# Design review: a 71-residue minibinder against a DUF5615 domain-containing protein

The target was a DUF5615 domain-containing protein from Hyphomicrobiales; the sequence below may be one domain of it. The binder was a single chain of 71 residues.

Target sequence: MNLDFLIDECLHRRLVDLAAARGHLAEHVVRLGLAGTPDGLIAGAAVGRGAVLVTNNRRDFRRIYARLPRHPGLAVIVPNGPLALQARLFEGLMIHLEDHAPADCLVEIDAAGAVTLEPWSAARSD

Starting binder sequence: SKKDRMYKLMIEIPKILIKIFKKLKKKAKGDKKKVDSYQNMIVLNEIGEAEVKDMLKKHRERVANGLEPDN

The predicted pose of the binder on its target:
């Protein structure tokens, strides 16, 4: 499965290399000249490119994506951490998404590597 | 100022895109995937425009209070 990722500036740019090693497309926000750009416009770049946005900023992007009828997916690496942790968790995230389409979903990976994938329209089932 | 002009440009681009996507959405009536895609872009540019307007307002307030240069 060929996925497309946009990696937010809070995450290491080396994650682009990990996506490429698995046959996916990825780009980092800084490389696109979008450093310091407001979250709504970052989301616009991801959605406009058909890319899954990968971020550590769960709260702000959850609020934005909740407003969208359709989207390529929002993927959150929940814990803060160094490159080694980010790389491990991003690898686990990609492995899951290769078998489970991220479109219209909130995808999260926690510190233990557990992945949840929640369809946005069903997110309020509680 | 250069920073003030930068924020104004960052506001104008979303305004133009909203107009374009509203027009495209109207033309795509009956194609739900296209309508939803254009609606996404409208919503995201509306959010982005509001965010930049707030950044410009805060910049001007800080300049007026002597807390940052108006470069």

Every structure, contact and binding outcome described here was computed; nothing was measured in a laboratory.

The site on the target combined a helical stretch (D39, G40, L41, A43, G44, V47), two further helical residues (I64, R67) and loop residues P38, L68, P69 and R70. It was mostly small and greasy, with two arginines at one side and exposed backbone at G40 and R70.

The binder met it with its second helix. Near one end of the contact, binder D36, Q39 and N40 sat by target P69 and R70, and the N40 side chain hydrogen-bonded to the backbone of R70. In the middle, M41 lay against G44 and G48, V43 against R67 and L68, L44 against A43, G44, V47 and L68, and I47 against G40, I64 and R67. At the far end, E51, V52 and M55 met P38, and the E51 side chain hydrogen-bonded to the backbone of G40.

## 1. N to Y at position 40, E to K at position 51

Both mutations fell on binder residues that hydrogen-bonded to target backbone. N40 also touched V47, L68 and P69, while E51 touched P38. The variant was predicted to weaken binding greatly, and the starting design was kept. The model found no dependable placement for Y40 or K51. A likely reason is that a bulky ring and a reversed charge replaced two well-placed polar groups, though the pair cannot be separated.

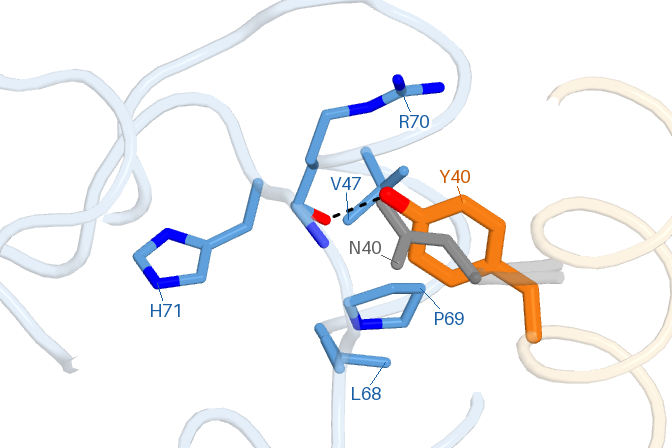
Close-up of N40Y, with the old side chain in gray, the new one in orange and target residues, including V47, L68, P69 and R70, in blue. The close-ups each come from a single predicted structure, whose polar contacts are dashed; the text counts only contacts that most of the models share.

## 2. K to E at position 33, M to K at position 41

K33 had no steady contact with the target, and M41 lay against target G44 and G48. This variant came out ahead in the prediction and became the best design so far. E33 now made slight contact with R70, K41 had no steady contact, and E51 gained contact with G40 and a hydrogen bond to the backbone of L41. An acid near R70 is plausibly favorable because the charges are opposite, but the gain belongs to the pair.

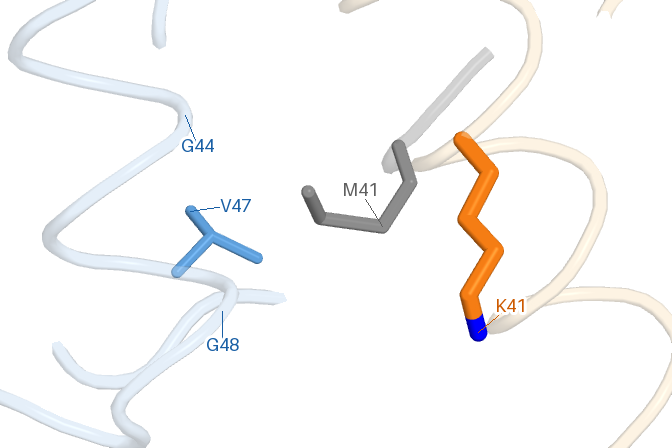
Close-up of M41K beside target residues G44, V47 and G48.

## 3. E to Q at position 33, I to E at position 47

In the best design so far, E33 lightly touched target R70, and I47 rested on I64 and R67. The first mutation removed a charge; the second put one in place of a greasy side chain. Predicted affinity fell sharply, so the variant was dropped. Neither new residue had a reliable modelled position. Placing a charged group beside I64 probably cost favorable greasy contact, although Q33 may have contributed.

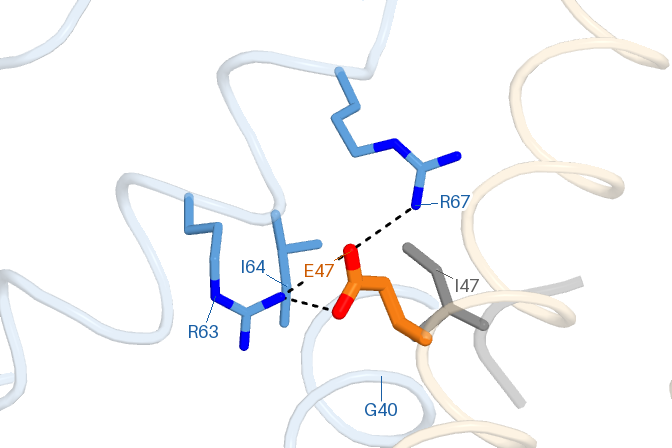
Close-up of I47E near target residues G40, R63, I64 and R67.

## 4. N to S at position 40

N40 touched target L68, and its side chain hydrogen-bonded to the backbone of R70. Serine is shorter but still polar. The variant outperformed the best design so far in silico by a large margin and replaced it. S40 kept both the L68 contact and the hydrogen bond to R70, and E33 gained a salt bridge with R70. The smaller side chain may simply suit this spot better while preserving the polar link.

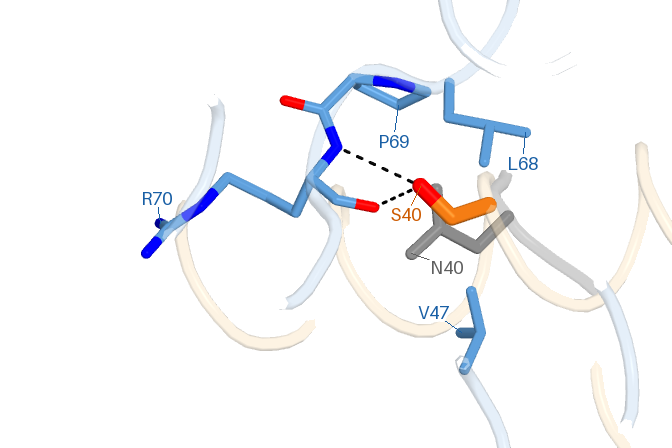
Close-up of N40S near target residues V47, L68, P69 and R70.

## 5. V to A at position 43, E to M at position 51

V43 sat against target R67 and L68. E51 touched P38 and G40, and its side chain hydrogen-bonded to the backbone of G40 and L41. With both mutations, binding was predicted to be much weaker, and the best design so far stood. A43 made only slight contact with R67 and L68; M51 still met P38 and G40 but had lost the hydrogen bonds. Less greasy surface at 43 and no polar link at 51 could each have contributed.

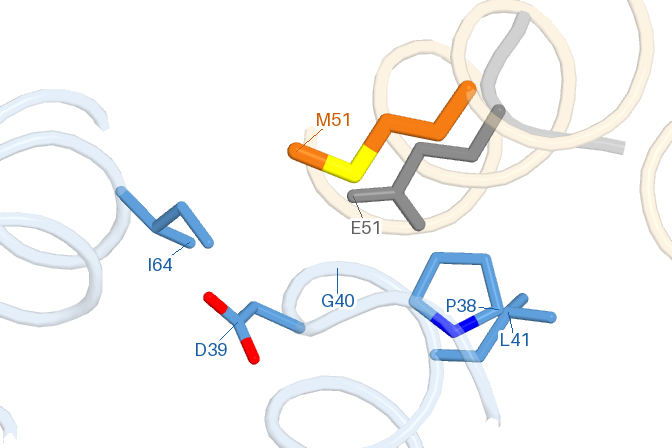
Close-up of E51M near target residues P38, D39, G40, L41 and I64.

## 6. I to Y at position 47

I47 lay against target I64 and R67. Tyrosine is larger, aromatic and carries a hydroxyl. On its own, this mutation was predicted to weaken binding, and it was not carried forward. Y47 reached G40 and I64 but not R67, while E51 lost its contact with G40 and its hydrogen bond to the backbone of L41. The bulkier ring may have been hard to fit without disturbing its neighbors.

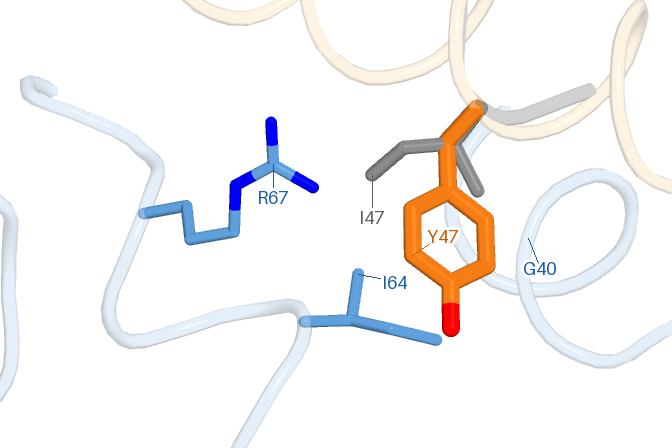
Close-up of I47Y near target residues G40, I64 and R67.

## 7. L to A at position 9, P to I at position 14

Both residues were in the binder's first helix, and neither had a steady contact with the target. Predicted binding was stronger with the two mutations together, and this variant became the best design so far. A9 still made no steady contact, I14 grazed target L41, and V52 in the second helix also came to rest on L41. Added greasy contact around L41 may have helped, but the contacts do not show how much either mutation contributed.

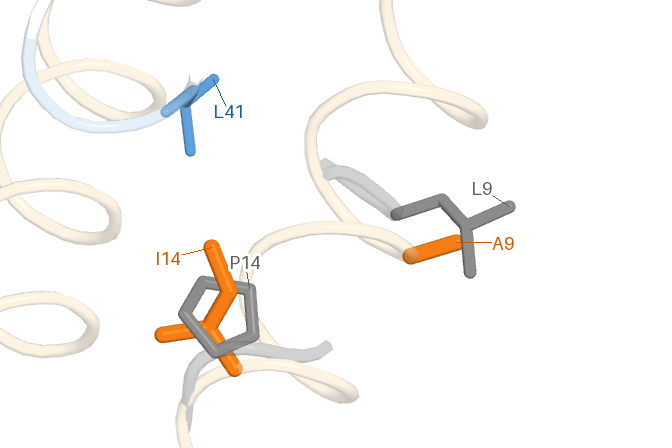
Close-up of P14I and L9A near target residue L41.

## 8. Q to E at position 39, S to N at position 40

Q39 touched target P69. S40 touched L68 and hydrogen-bonded through its side chain to the backbone of R70. The variant fell far behind the best design so far in the prediction and was set aside. E39 kept the P69 contact, and N40 kept the old interactions while adding P69; V52, however, lost L41. The contacts near the mutations do not explain so large a drop, and this pair alone does not show which change was responsible.

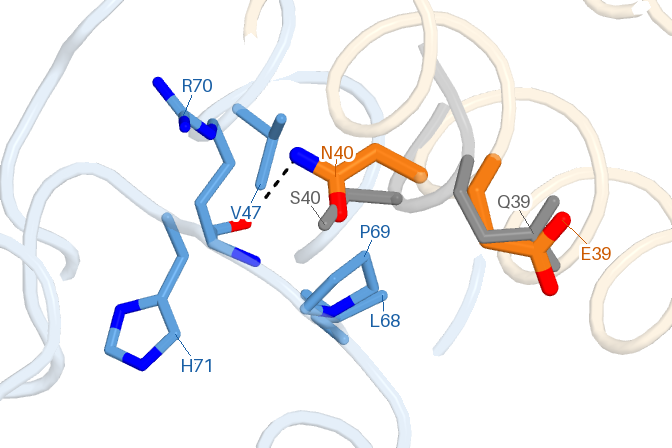
Close-up of S40N and Q39E near target residues V47, L68, P69, R70 and H71.

## 9. L to H at position 44

L44 was central to the interface, touching target A43, G44, V47 and L68. Histidine offered a polar ring instead of a greasy branched chain. This single mutation was predicted to weaken binding greatly, and L44 was retained. The model gave no trustworthy placement for H44. The polar ring was probably a poor match for the greasy surface formed by A43, V47 and L68.

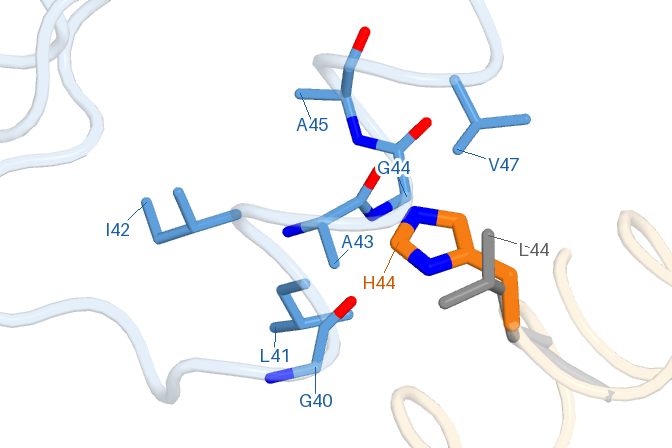
Close-up of L44H, with the variant laid onto the earlier design's pose, near target residues including L41, A43, G44 and V47.

## 10. Q to E at position 39, N to G at position 45

Q39 touched target P69, while N45 had no steady contact. The two mutations left predicted affinity essentially unchanged, so the best design so far remained in place. E39 still met P69, and G45, like N45, touched nothing steadily. The unchanged contacts fit the flat result.

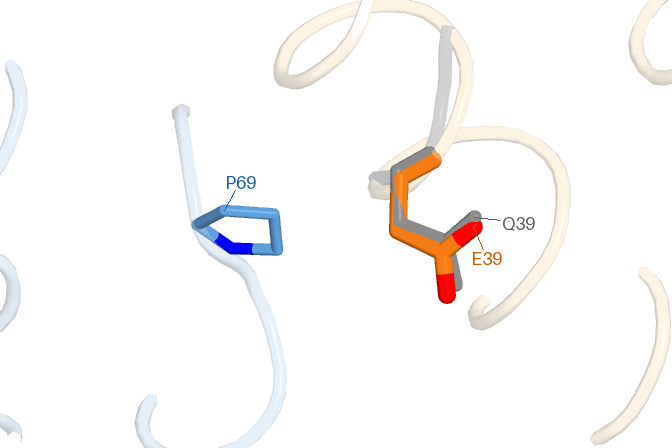
Close-up of Q39E near target residue P69.

## 11. V to W at position 43, I to L at position 47

V43 lay against target R67 and L68, and I47 against R67. One mutation added a large aromatic group; the other kept a greasy side chain of similar size but different shape. The variant underperformed the best design so far in silico and was not adopted. W43 met R67 and P69 instead of L68, L47 met G40 and I64, E33 gained R70, and K41 gained V47. More contacts did not bring a better prediction; the size of W43 may have been a poor fit, but L47 changed with it.

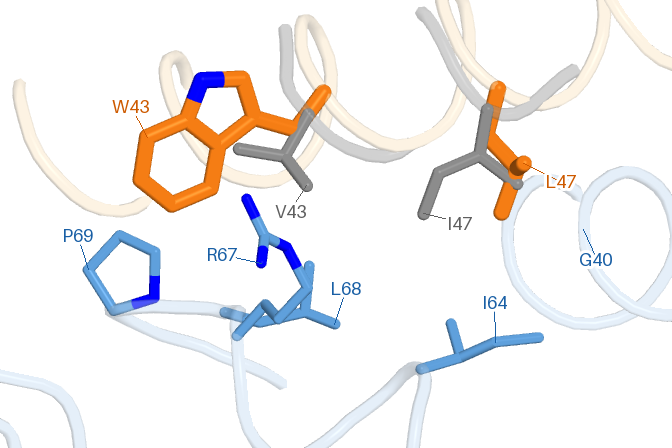
Close-up of V43W and I47L near target residues G40, I64, R67, L68 and P69.

## 12. S to N at position 40

This variant tested S40N alone. S40 touched target L68, and its side chain hydrogen-bonded to the backbone of R70. Predicted affinity dropped by a large margin, and serine stayed. N40 kept both interactions and added P69, while I47 gained I64 and V52 lost L41. The local contacts looked no poorer, so they do not account for the result; the larger asparagine may be less well accommodated.

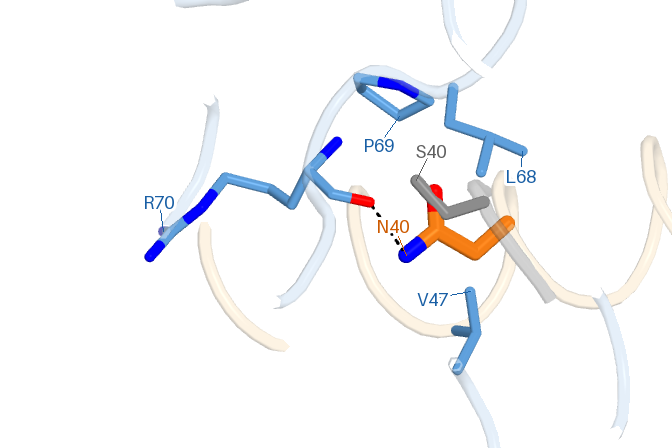
Close-up of S40N near target residues V47, L68, P69 and R70.

## 13. I to Y at position 47, E to L at position 51

I47 rested on target R67. E51 touched P38 and G40 and hydrogen-bonded through its side chain to the backbone of G40 and L41. Together, the mutations were predicted to make binding much weaker, and neither was carried forward. No dependable position emerged for Y47 or L51. Leucine cannot replace the side-chain hydrogen bonds of E51, which may have added to the burden of the larger residue at 47.

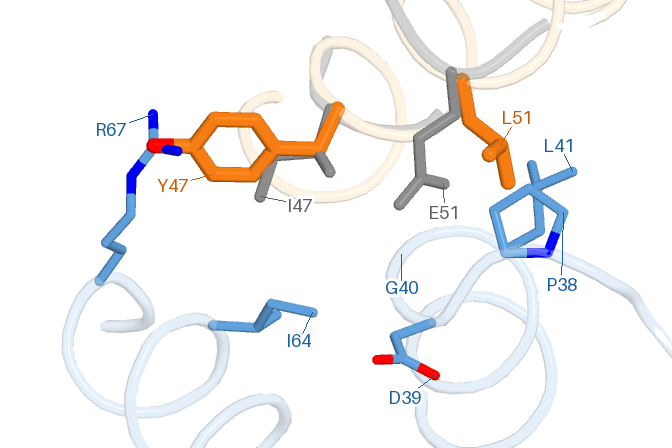
Close-up of E51L and I47Y, with the variant laid onto the earlier design's pose, near target residues including P38, G40, L41, I64 and R67.

## 14. Q to E at position 39

Here Q39E stood alone. Q39 touched target P69, and the mutation added a negative charge at nearly the same size. The prediction put the variant about level with the best design so far, which was left as it was. E39 kept the P69 contact. With size and contact both preserved, the charge seems to have mattered little here.

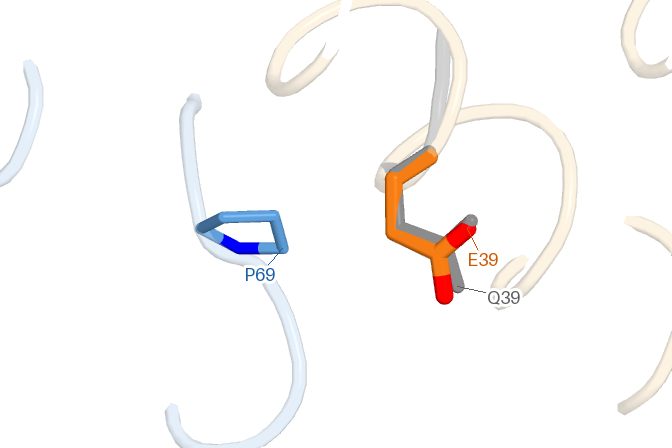
Close-up of Q39E near target residue P69.

## 15. E to D at position 33, L to F at position 44

E33 lightly touched target R70, and L44 met A43, G44, V47 and L68. The mutations shortened an acid and replaced a branched chain with an aromatic ring. The variant came out far behind in the prediction and was rejected. D33 formed a salt bridge with R70 and a hydrogen bond from its own backbone; F44 kept all four of L44's contacts, and E46 formed a salt bridge with R67. Yet S40 lost both L68 and its hydrogen bond to R70, and I47 exchanged R67 for I64. The larger ring may have shifted the surrounding fit, though D33 could also have played a part.

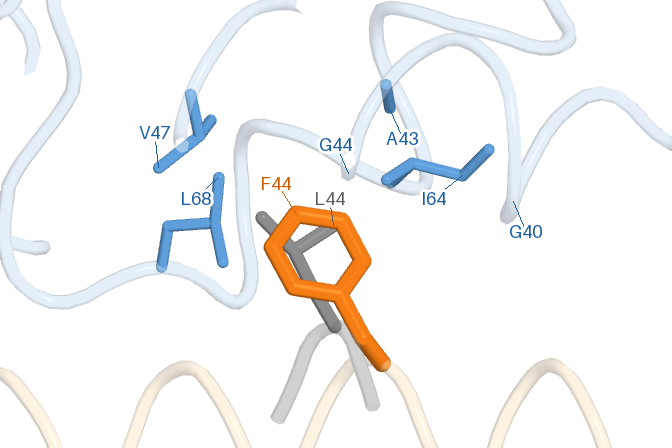
Close-up of L44F near target residues G40, A43, G44, V47, I64 and L68.

## 16. D to F at position 36, E to A at position 51

D36 touched target P69 and R70. E51 touched P38 and G40, with side-chain hydrogen bonds to the backbone of G40 and L41. Binding was predicted to weaken greatly, and the best design so far was unchanged. F36 still met P69 and R70, but A51 kept only P38. The lost polar link at 51 is a plausible cause, as is the loss of an acid near R70; the pair leaves the question open.

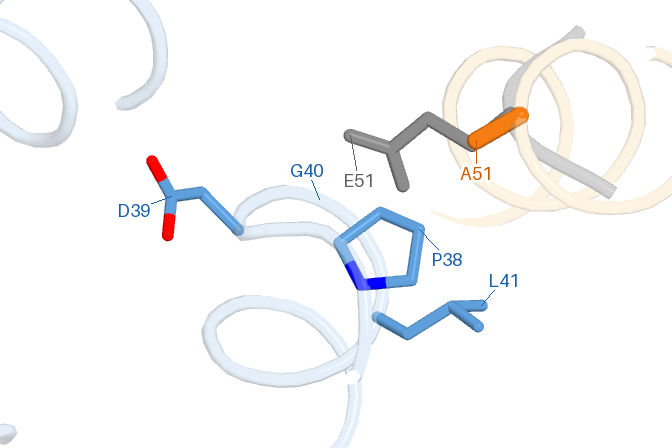
Close-up of E51A near target residues P38, D39, G40 and L41.

## 17. V to Q at position 43, E to S at position 51

V43 sat against target R67 and L68, and E51 made the same contacts and hydrogen bonds as before. Both replacements were polar, and serine was much shorter than glutamate. Predicted affinity again fell by a large margin, and the variant was discarded. The Q43 side chain hydrogen-bonded to the backbone of R67, S51 touched only P38, and K41 gained V47. I47 lost R67, and V52 lost L41. Serine may be too short to replace glutamate's reach, while Q43 gave up greasy character.

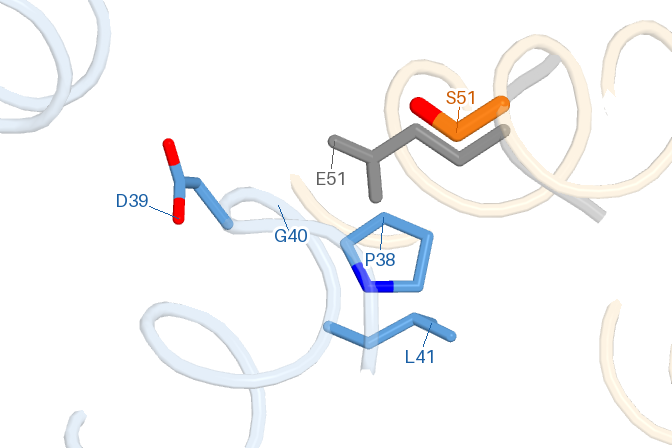
Close-up of E51S near target residues P38, D39, G40 and L41.

## 18. V to I at position 35

V35 had no steady contact with the target, and isoleucine enlarged it only slightly. The variant and the best design so far were predicted to bind about equally well, so V35 was kept. I35 also made no steady contact, although E33 gained contact with R70. A small greasy change away from the interface fits such a flat result.

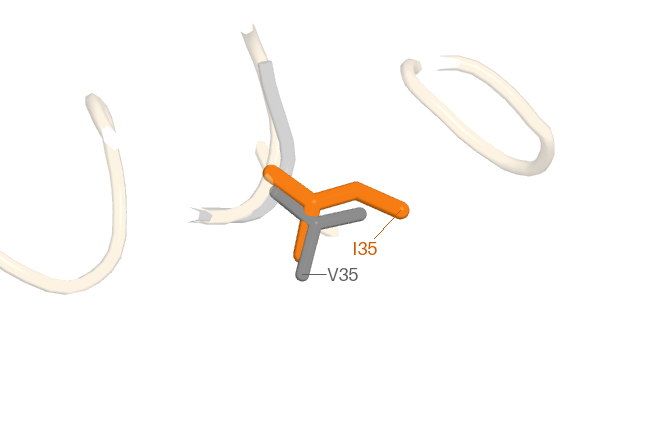
Close-up of V35I, with no target residue close enough to be drawn.

## The final design

The overall best was the variant from trial 7. It carried K33E, M41K, N40S, L9A and P14I, and was predicted to bind far more strongly than the starting design.

Final binder sequence: SKKDRMYKAMIEIIKILIKIFKKLKKKAKGDKEKVDSYQSKIVLNEIGEAEVKDMLKKHRERVANGLEPDN

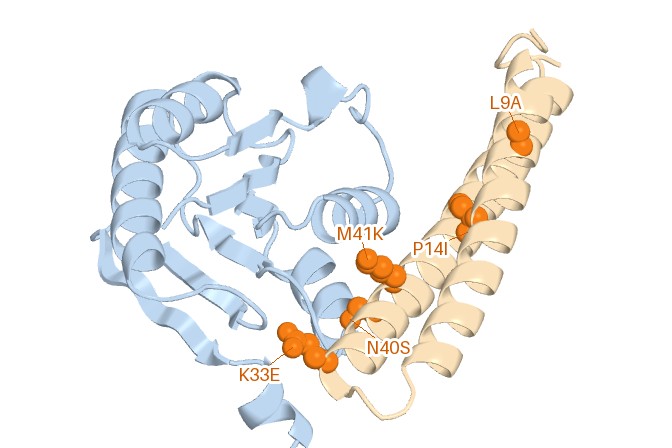
The whole final complex, with the target in pale blue, the binder in pale orange and the side chains that differ from the start as orange spheres.

## What this target wants from a binder

The predictions favored a second helix with a greasy center and precise polar contacts on either side. At position 44, leucine was the best choice tried: it covered target A43, G44, V47 and L68. Histidine alone was far worse, and phenylalanine also failed, though alongside E33D.

Position 47 favored isoleucine near target R67 and I64. Tyrosine alone weakened the prediction; glutamate and leucine appeared only in losing pairs. Position 43 favored valine against R67 and L68, but alanine, tryptophan and glutamine were each tested with another mutation, so that lesson is less certain.

Position 40 gave the clearest lesson. A small polar serine, hydrogen-bonded to the backbone of R70, was strongly favored over asparagine in both directions of the exchange. Tyrosine lost too, but in a pair. Extra contact there was no guide to a better prediction.

At position 51, glutamate met P38 and G40 and hydrogen-bonded to the backbone of G40 and L41. Lysine, methionine, leucine, alanine and serine all appeared in variants that fell far behind. Every one had a partner mutation, so the case for keeping glutamate is consistent but not isolated.

Near R70, an acid at position 33 is reasonable on charge grounds, and D36 is best left alone until its replacement is tested singly. Position 39 tolerated glutamine or glutamate beside P69, and position 35 accepted valine or isoleucine. The paired changes at 9 and 14 suggest that the first helix can also help, perhaps through L41.

For the next design, the predictions favor keeping L44, I47, S40 and E51, avoiding polar or oversized groups in the greasy center, and testing the unresolved pairs one mutation at a time.